# Nanobody design against an actinomycete 8-oxo-dGTP diphosphatase

Target, 8-oxo-dGTP diphosphatase from Actinomycetes: MEIEVVGAVIVRDGLVLCAQRGPGGEDGGRWEFPGGKVEPGESPRSALAREIQEELGCGVEVGAAVTTTRHQAARVIVLTTYWCRLTSGAPLPEEHAAIRWLPADQLDELDWAPADLPAVALVAAQAARISAGMRPLGEIS

Starting nanobody, numbered sequentially along the chain: QVQLQESGGGLVQAGGSLRLSCAVSGITIIDFWMYWYRQAPGKQRELVAIISPRGRPHYADSAKGRFTISRDNTKNTVYLQMDNLKPEDTAVYYCNALNADGRYWGQGTQVTVSS

Predicted starting complex, target first:
């Protein structure tokens, strides 16, 4: 049985929000796009907005999907990442060890959780558009 | 026309090593993210390794400590050095290139690790 997970690529002022997992647990201390599990009866986009409010204390507008990837862990994780922008508040690391805003062409400097790596590469490929404030292209299949 | 040509696959005994190459023509890889994926029969394609345009590698957990991705921009080529191979590494290995303009796939090279 697969676990459906969502993650937010939050862009502000040409920068991408990166969140560091706490030191314990699986992939502790590694970086991720913040998000969480989709609950029964919940749409992926609603789940993402809820998780961002809970974890970071801010509101986001959820845009187009960046990519959907499958990652083999104890169970198969189906991760869909979405382009997002802040609509209210500023992110605070309530549940993360740290947050950082980085230019997209510097994302490779962080030690990412393996499940996030395909999305990281796609976001980084859009670095010029993100830095210029242009709308990202999304996934090219 | 862009082409990615994998080579270096084959049959190897468990514990052995192989070096895969991905020779690229039609584009210059200098600004591309370069990937190795693999797909075993009946399984989903899975990420093995990524190397950024700056040359920073990232690995799936299954590859860490055993595989090394590298790039040589002057030869327009990406490599995957695979050491201490195990039967579960048996798969078709695919090279992939990505930048802002598109994504390109190779045809794959078969790696078979016998016990």
């Amino acid at each position: 049985m697969e676990i459906e997970v969502v993650g937010a690529v939050i862009v502000r002022d040409g920068l991408v929000l990166c969140a560091q997992r706490g030191p314990g647990g699986e992939d502790g201390g590694r970086w991720e796009f913040p998000g969480g599990k989709v609950e029964p009866g919940e749409s992926p986009r609603s789940a993402l907005a809820r998780e961002i409010q809970e974890e970071l204390g801010c509101g986001v507008e959820v845009g187009a999907a960046v990519t959907t990837t499958r990652h083999q862990a104890a169970r198969v994780i189906v991760l869909t990442t979405y382009w997002c922008r802040l609509t209210s508040g500023a992110p605070l690391p309530e549940e993360h060890a740290a947050i950082r805003w980085l230019p997209a062409d510097q994302l490779d400097e962080l030690d990412w959780a393996p499940a996030d790596l395909p999305a990281v590469a796609l976001v980084a490929a859009q670095a010029a558009r993100i830095s210029a404030g242009m709308r990202p292209l999304g996934e090219i299949s | 026309q862009v082409q990615l040509q994998e080579s270096g696959g084959g049959l190897v005994q468990a514990g052995g090593s192989l070096r895969l190459s991905c020779a690229v023509s039609g584009i210059t890889i200098i600004d591309f993210w370069m990937y190795w994926y693999r797909q075993a029969p009946g399984k989903q394609r899975e990420l093995v390794a990524i190397i950024s345009p700056r040359g920073r590698p990232h690995y799936a957990d299954s590859a860490k400590g055993r595989f090394t991705i590298s790039r040589d921009n002057t030869k327009n080529t990406v490599y995957l050095q695979m050491d201490n191979l195990k039967p579960e590494d048996t798969a078709v290995y695919y090279c992939n290139a990505l930048n802002a303009d598109g994504r390109y796939w190779g045809q794959g090279t078969q790696v078979t690790v016998s016990s």

All structures and changes in binding described here were computed, and none was measured.

## W33->V + R54->Y

W33->V + R54->Y gave a worse predicted binder than the starting design, which served as the reference. In the binder's CDR1, W33 had rested against target D108, A121 and A124. In CDR2, R54 had formed a salt bridge with target E109 and a hydrogen bond to the D105 backbone. The variant could not be placed reliably on the target. Losing either a broad ring or a positive charge could have been responsible.

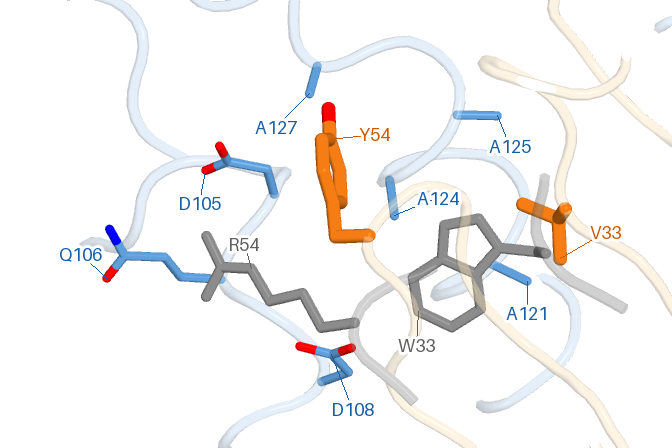
W33->V + R54->Y near target D105, D108, A121 and A124, with old side chains in gray, new ones in orange and target residues in blue. Dashes in these pictures mark polar contacts in a single prediction; some don't hold up in repeat predictions, and the text doesn't count them.

## R103->E

Given R103->E, the model expected diminished binding. This CDR3 arginine had only grazed target L122 and I140, and the variant's position was uncertain. Such faint contacts did not explain the result, although added negative charge may have been unwelcome on a target with many acidic residues.

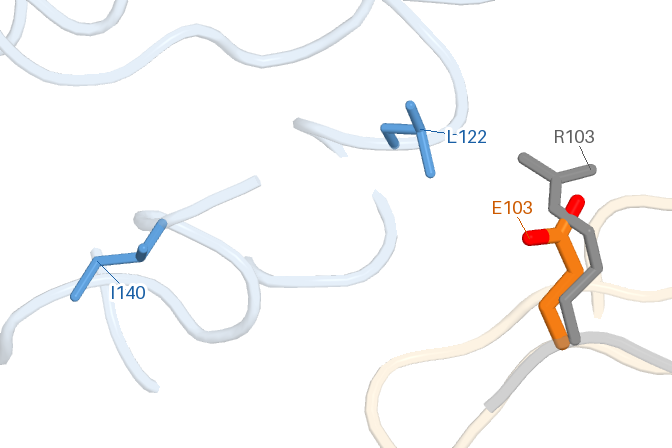
R103->E beside target L122 and I140.

## L98->M + N99->I

When it came to L98->M + N99->I, predicted binding got worse. In CDR3, L98 had lain against target L122 and A125, while N99 had just brushed A125. No dependable binding arrangement emerged. Both new side chains were hydrophobic, so offering this nonpolar patch more grease was apparently not enough.

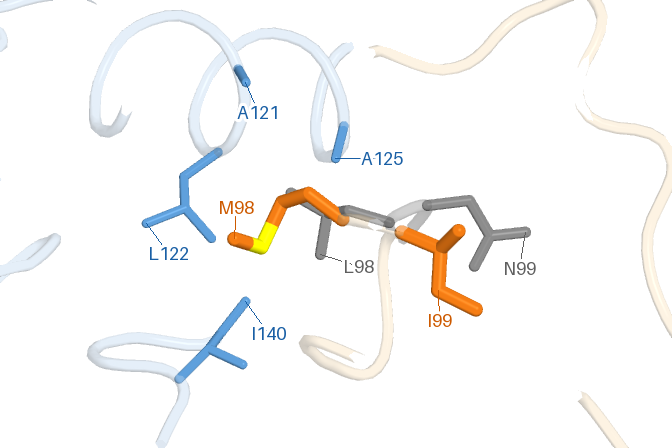
L98->M + N99->I near target A121, L122, A125 and I140.

## S52->H

Scoring S52->H suggested poorer binding. The CDR2 serine had sat against target D108 and hydrogen-bonded to it. The histidine variant had no trustworthy placement; an imidazole ring was probably too large to reproduce the close approach of a small hydroxyl.

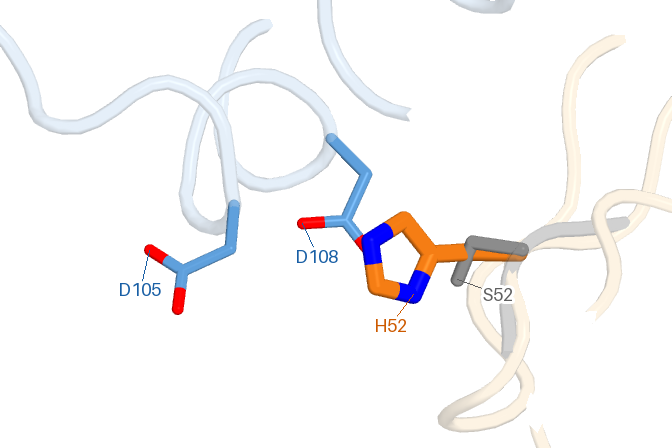
S52->H near target D105 and D108, with the variant laid onto the earlier design's pose.

## A100->L

Against the target, the A100->L variant was predicted to perform worse than the reference. In CDR3, A100 had been in marginal contact with target A125, Q126 and L137. Leucine offered more nonpolar surface, but the complex was too uncertain to show where it went, leaving the decline unexplained.

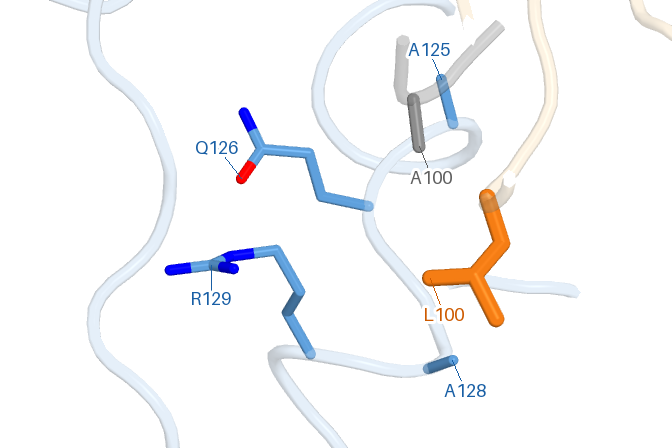
A100->L near target A125, Q126, A128 and R129.

## R54->S

R54->S yielded a weaker binder in the prediction, with no well-defined position on the target. Serine had neither the charge for arginine's salt bridge to target E109 nor its reach toward the D105 backbone. With the edit tested alone, a long cationic side chain appeared to matter here.

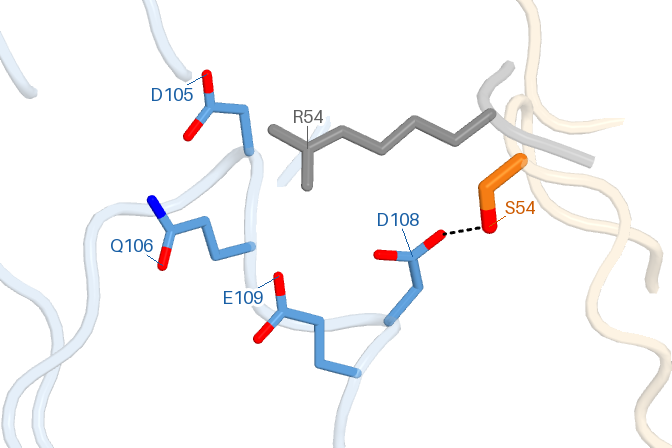
R54->S near target D105, Q106, D108 and E109.

## S52->T

With S52->T, the model expected binding to decline, and it could not settle on a binding mode. Threonine retained a hydroxyl, but its extra methyl may have kept that group from meeting target D108 as serine's had.

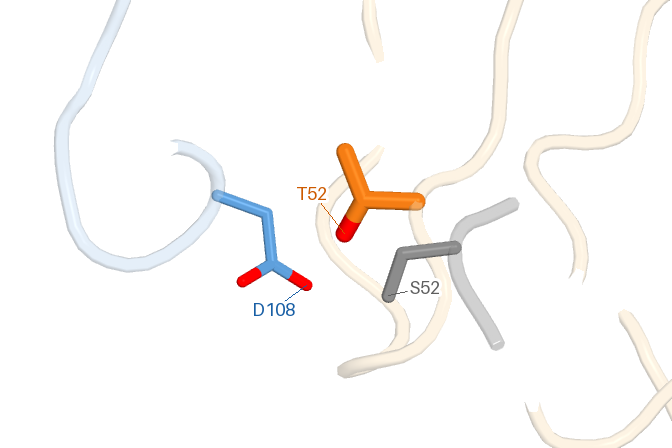
S52->T beside target D108.

## S52->T + L98->M

For S52->T + L98->M, computed binding fell. The edits touched both the hydrogen bond to target D108 and the nonpolar contact with target L122 and A125, and the resulting placement was unreliable. S52->T had already been unfavorable alone, so methionine evidently did not rescue it, but its own effect remained unknown.

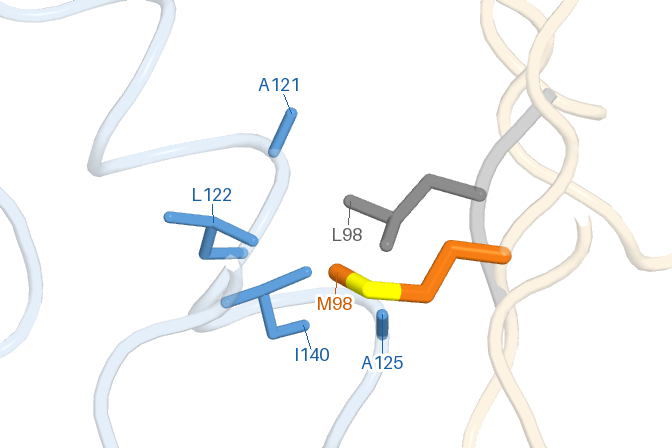
The L98->M edit near target A121, L122, A125 and I140.

## Y35->F + A100->W

Scoring Y35->F + A100->W suggested far better binding, and this variant became the reference. In CDR1, F35 kept tyrosine's contact with target A121, while W100 lay against target A125, which alanine had only skimmed. Removing a hydroxyl beside a nonpolar surface could have helped, as could adding a broad indole; neither edit was tested alone.

The gain came despite losses elsewhere. Binder Q44 left target R70, binder L47 left target P118, and R54 gave up its hydrogen bond to the target's D105 backbone.

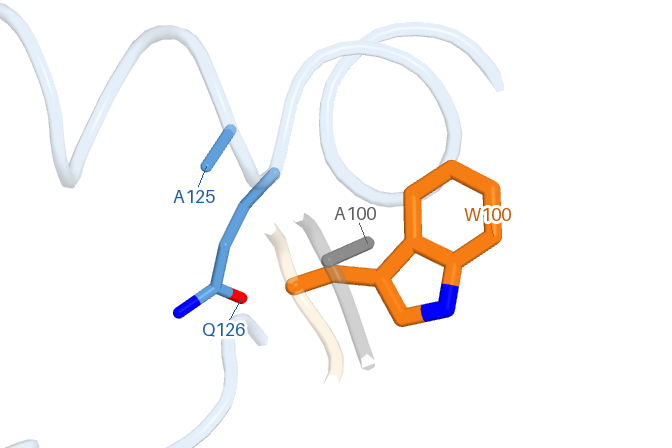
The A100->W edit beside target A125 and Q126.

## W33->Y + W100->F

The W33->Y + W100->F variant was predicted to perform far worse than the reference. The binder shifted on the target. Y33 touched target A124 and A125, losing tryptophan's contacts with D108 and A121. F100 moved from target A125 to A128, R129 and M134, with a backbone hydrogen bond to R129.

Binder I50 reached target A121 and binder D61 hydrogen-bonded to target H71, but L47 lost target L117 and S52 lost target D108 altogether. The new contacts seemed a poor trade for the old ones, though which smaller ring drove the shift was unclear.

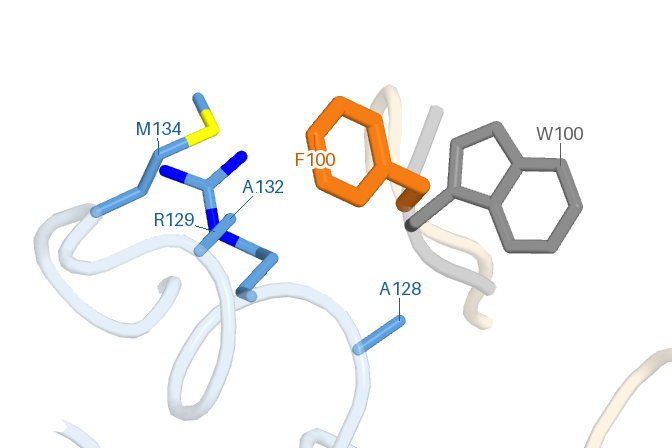
The W100->F edit near target A128, R129, A132 and M134, with the old binder laid onto the new pose.

## I50->T

I50->T produced a far better predicted binder and was carried into the reference. This CDR2 position touched target L117 both before and after. Elsewhere, binder W33 gained target V120, and binder L98 lost a contact with target A121. Threonine is branched like isoleucine but shorter, so it may have let the surrounding side chains seat more closely. The small contact changes did not fully account for so large a gain.

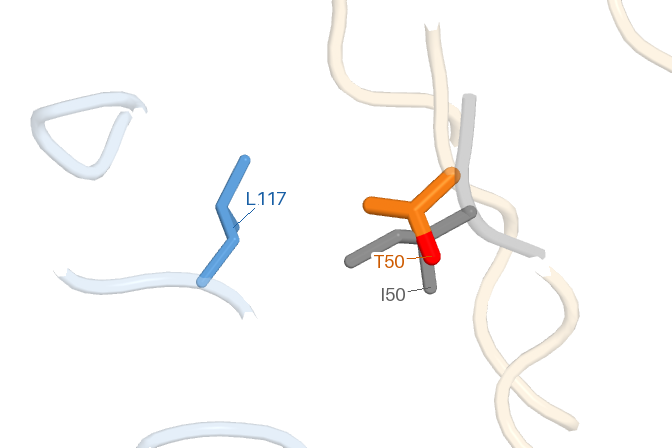
I50->T beside target L117.

## N99->S

Given N99->S, the model expected improved binding, and the variant became the reference. Like asparagine, serine made only glancing contact with target L122. The visible change was next door, where binder W100 gained target V66. A smaller residue at 99 may have helped CDR3 settle, an indirect effect.

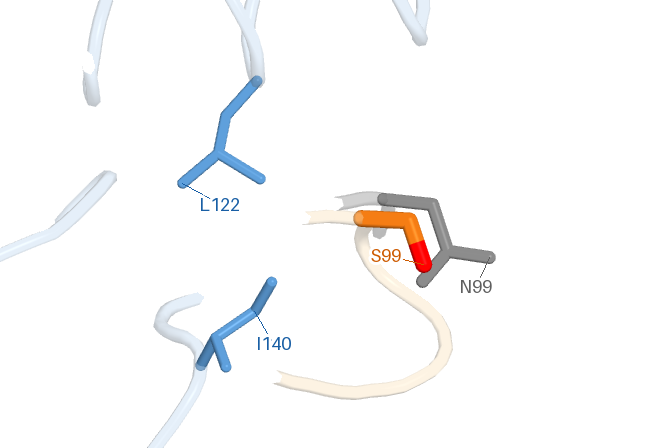
N99->S near target L122 and I140.

## W100->L

When it came to W100->L, predicted binding stayed about where it was, and the reference kept tryptophan. By this stage W100 lay against target V66, W83, L122, Q126, L137 and G138 and hydrogen-bonded to the L122 backbone. Leucine touched only target A125, Q126 and L137.

The indole's additional contacts therefore seemed dispensable. Leucine had fared worse than alanine in the starting design, which suggested that its value depended on the rest of the interface.

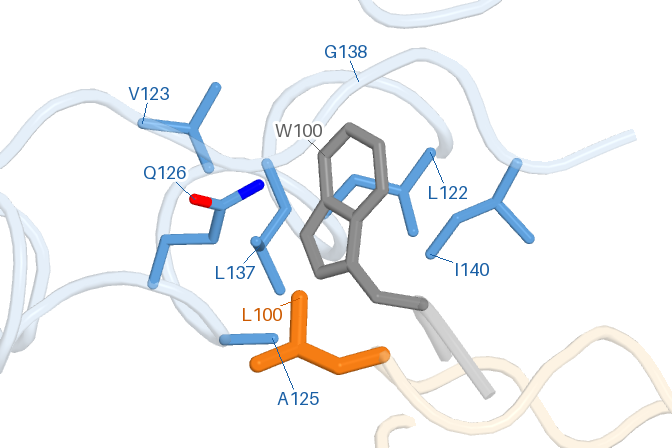
W100->L near target L122, A125, Q126, L137 and G138.

## S52->T + R54->S

Scoring S52->T + R54->S suggested poorer binding. T52 still touched target D108 but lacked serine's hydrogen bond. R54 had by now formed salt bridges with target D108 and E109, whereas S54 only brushed D108. Binder R56 gained a hydrogen bond to the target's D108 backbone, and binder H58 lost one to the L110 backbone. The result agreed with each edit's earlier showing and pointed to a weakened hold on the acidic pair.

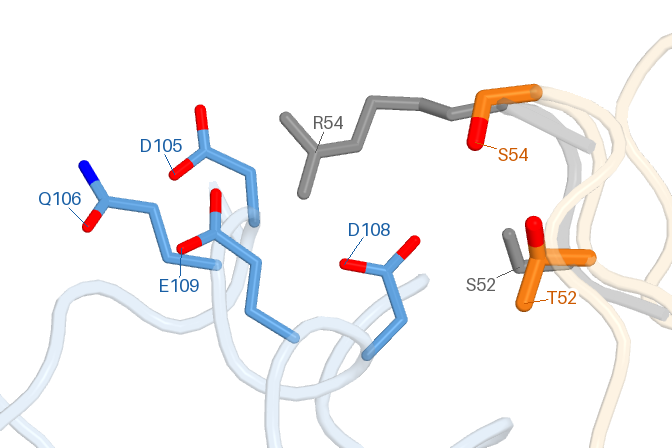
S52->T + R54->S near target D105, Q106, D108 and E109.

## T50->M + R56->K

Against the target, T50->M + R56->K was predicted to do far worse than the reference. M50 still met target L117, but binder F35 lost target L117 and P118, and binder L47 lost target P114, as though the longer side chain held them away. In CDR2, K56 kept its contact with target D108 and hydrogen-bonded to its backbone, but lost arginine's salt bridge to E109. Conserving the charge had not conserved the interaction. Either edit could have caused the drop.

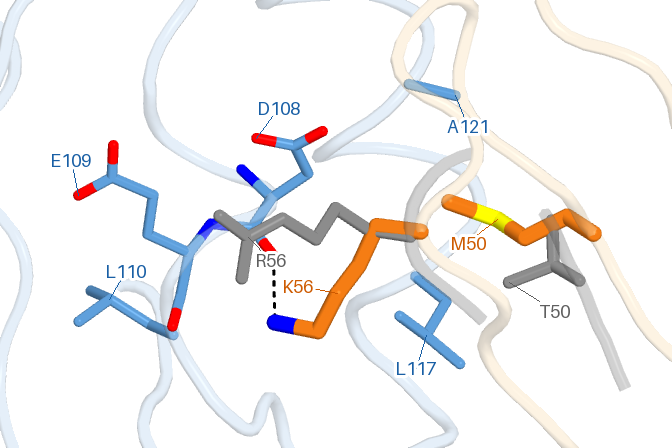
T50->M + R56->K near target D108, E109, L110, L117 and A121.

## F35->I

F35->I made for a far worse binder in the prediction. Phenylalanine had covered target L117, P118 and A121, while isoleucine made no consistent contact. Binder L47 moved from target P114 to P118, and W100 lost target V66 and W83. Hydrophobicity alone seemed insufficient: this position probably needed the reach and flat face of a ring.

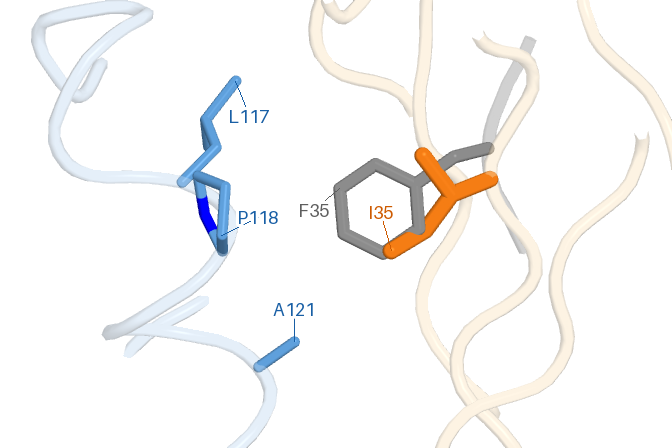
F35->I near target L117, P118 and A121.

## T50->R

With T50->R, the model expected sharply diminished binding and found no credible placement. Threonine had fitted against target L117. Arginine brought length and charge to that nonpolar spot, consistent with a site that favored a compact, neutral residue.

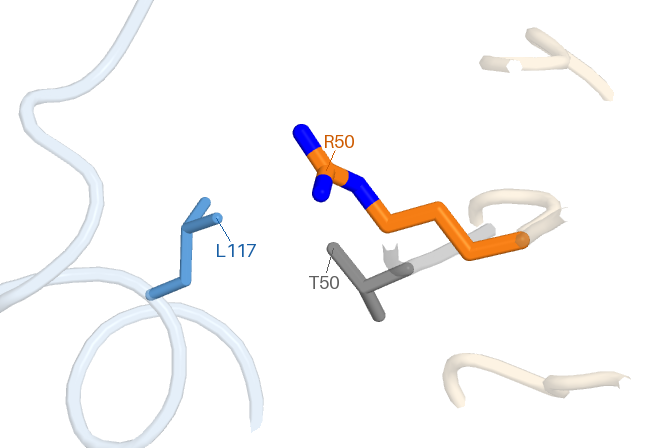
T50->R beside target L117.

## S52->A + S99->M

For S52->A + S99->M, computed binding got much worse. A52 remained against target D108 but had no hydroxyl to bond with it. Binder R56 also lost its contact with target D108 and its salt bridge to E109, and binder H58 lost its hydrogen bond to the D108 backbone. M99, like serine, hardly met target L122. The pattern suggested that S52 helped organize CDR2, although a cost from methionine could not be excluded.

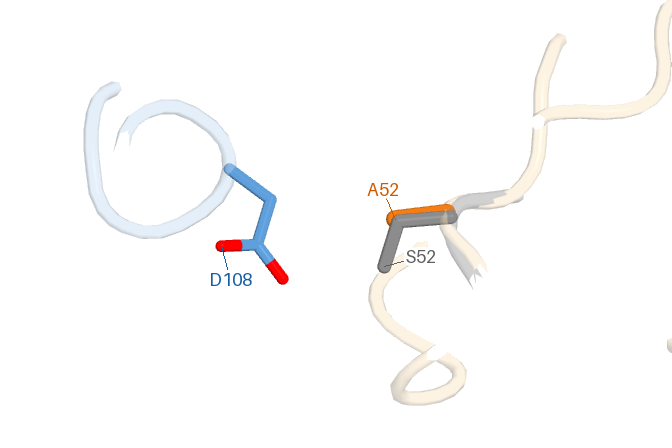
The S52->A edit beside target D108.

## The resulting design and the target's preferences

The best design overall carried Y35->F + I50->T + N99->S + A100->W. It was predicted to bind far better than the start, with a confidently modelled interface.

Final sequence: QVQLQESGGGLVQAGGSLRLSCAVSGITIIDFWMFWYRQAPGKQRELVATISPRGRPHYADSAKGRFTISRDNTKNTVYLQMDNLKPEDTAVYYCNALSWDGRYWGQGTQVTVSS

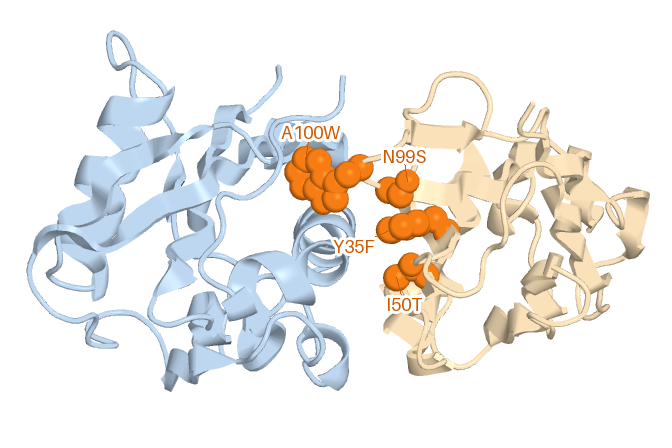
The whole final complex, with the target in pale blue, the binder in pale orange and side chains that differ from the start as orange spheres.

At the target's acidic D108 and E109, the predictions favored a small hydroxyl at binder position 52, with arginines at 54 and 56. Binder H58 supported them through hydrogen bonds to the target's D108 and L110 backbones. Every variant that replaced S52, R54 or R56 fared worse, although R56 was changed only in a pair.

Along the target's largely nonpolar helical face, from P114 to Q126, the predictions favored an aromatic ring at binder 35 and a compact threonine at 50, flanked by W33, L47 and L98. The case for W33 and L98 rested on their contacts and on paired edits. In CDR3, a small serine suited 99, and tryptophan or leucine served about equally at 100 once the other changes were in place.

The predictions argued against long or charged side chains at binder 50, isoleucine in place of the ring at 35, glutamate at 103, and even conservative changes to the serine facing target D108.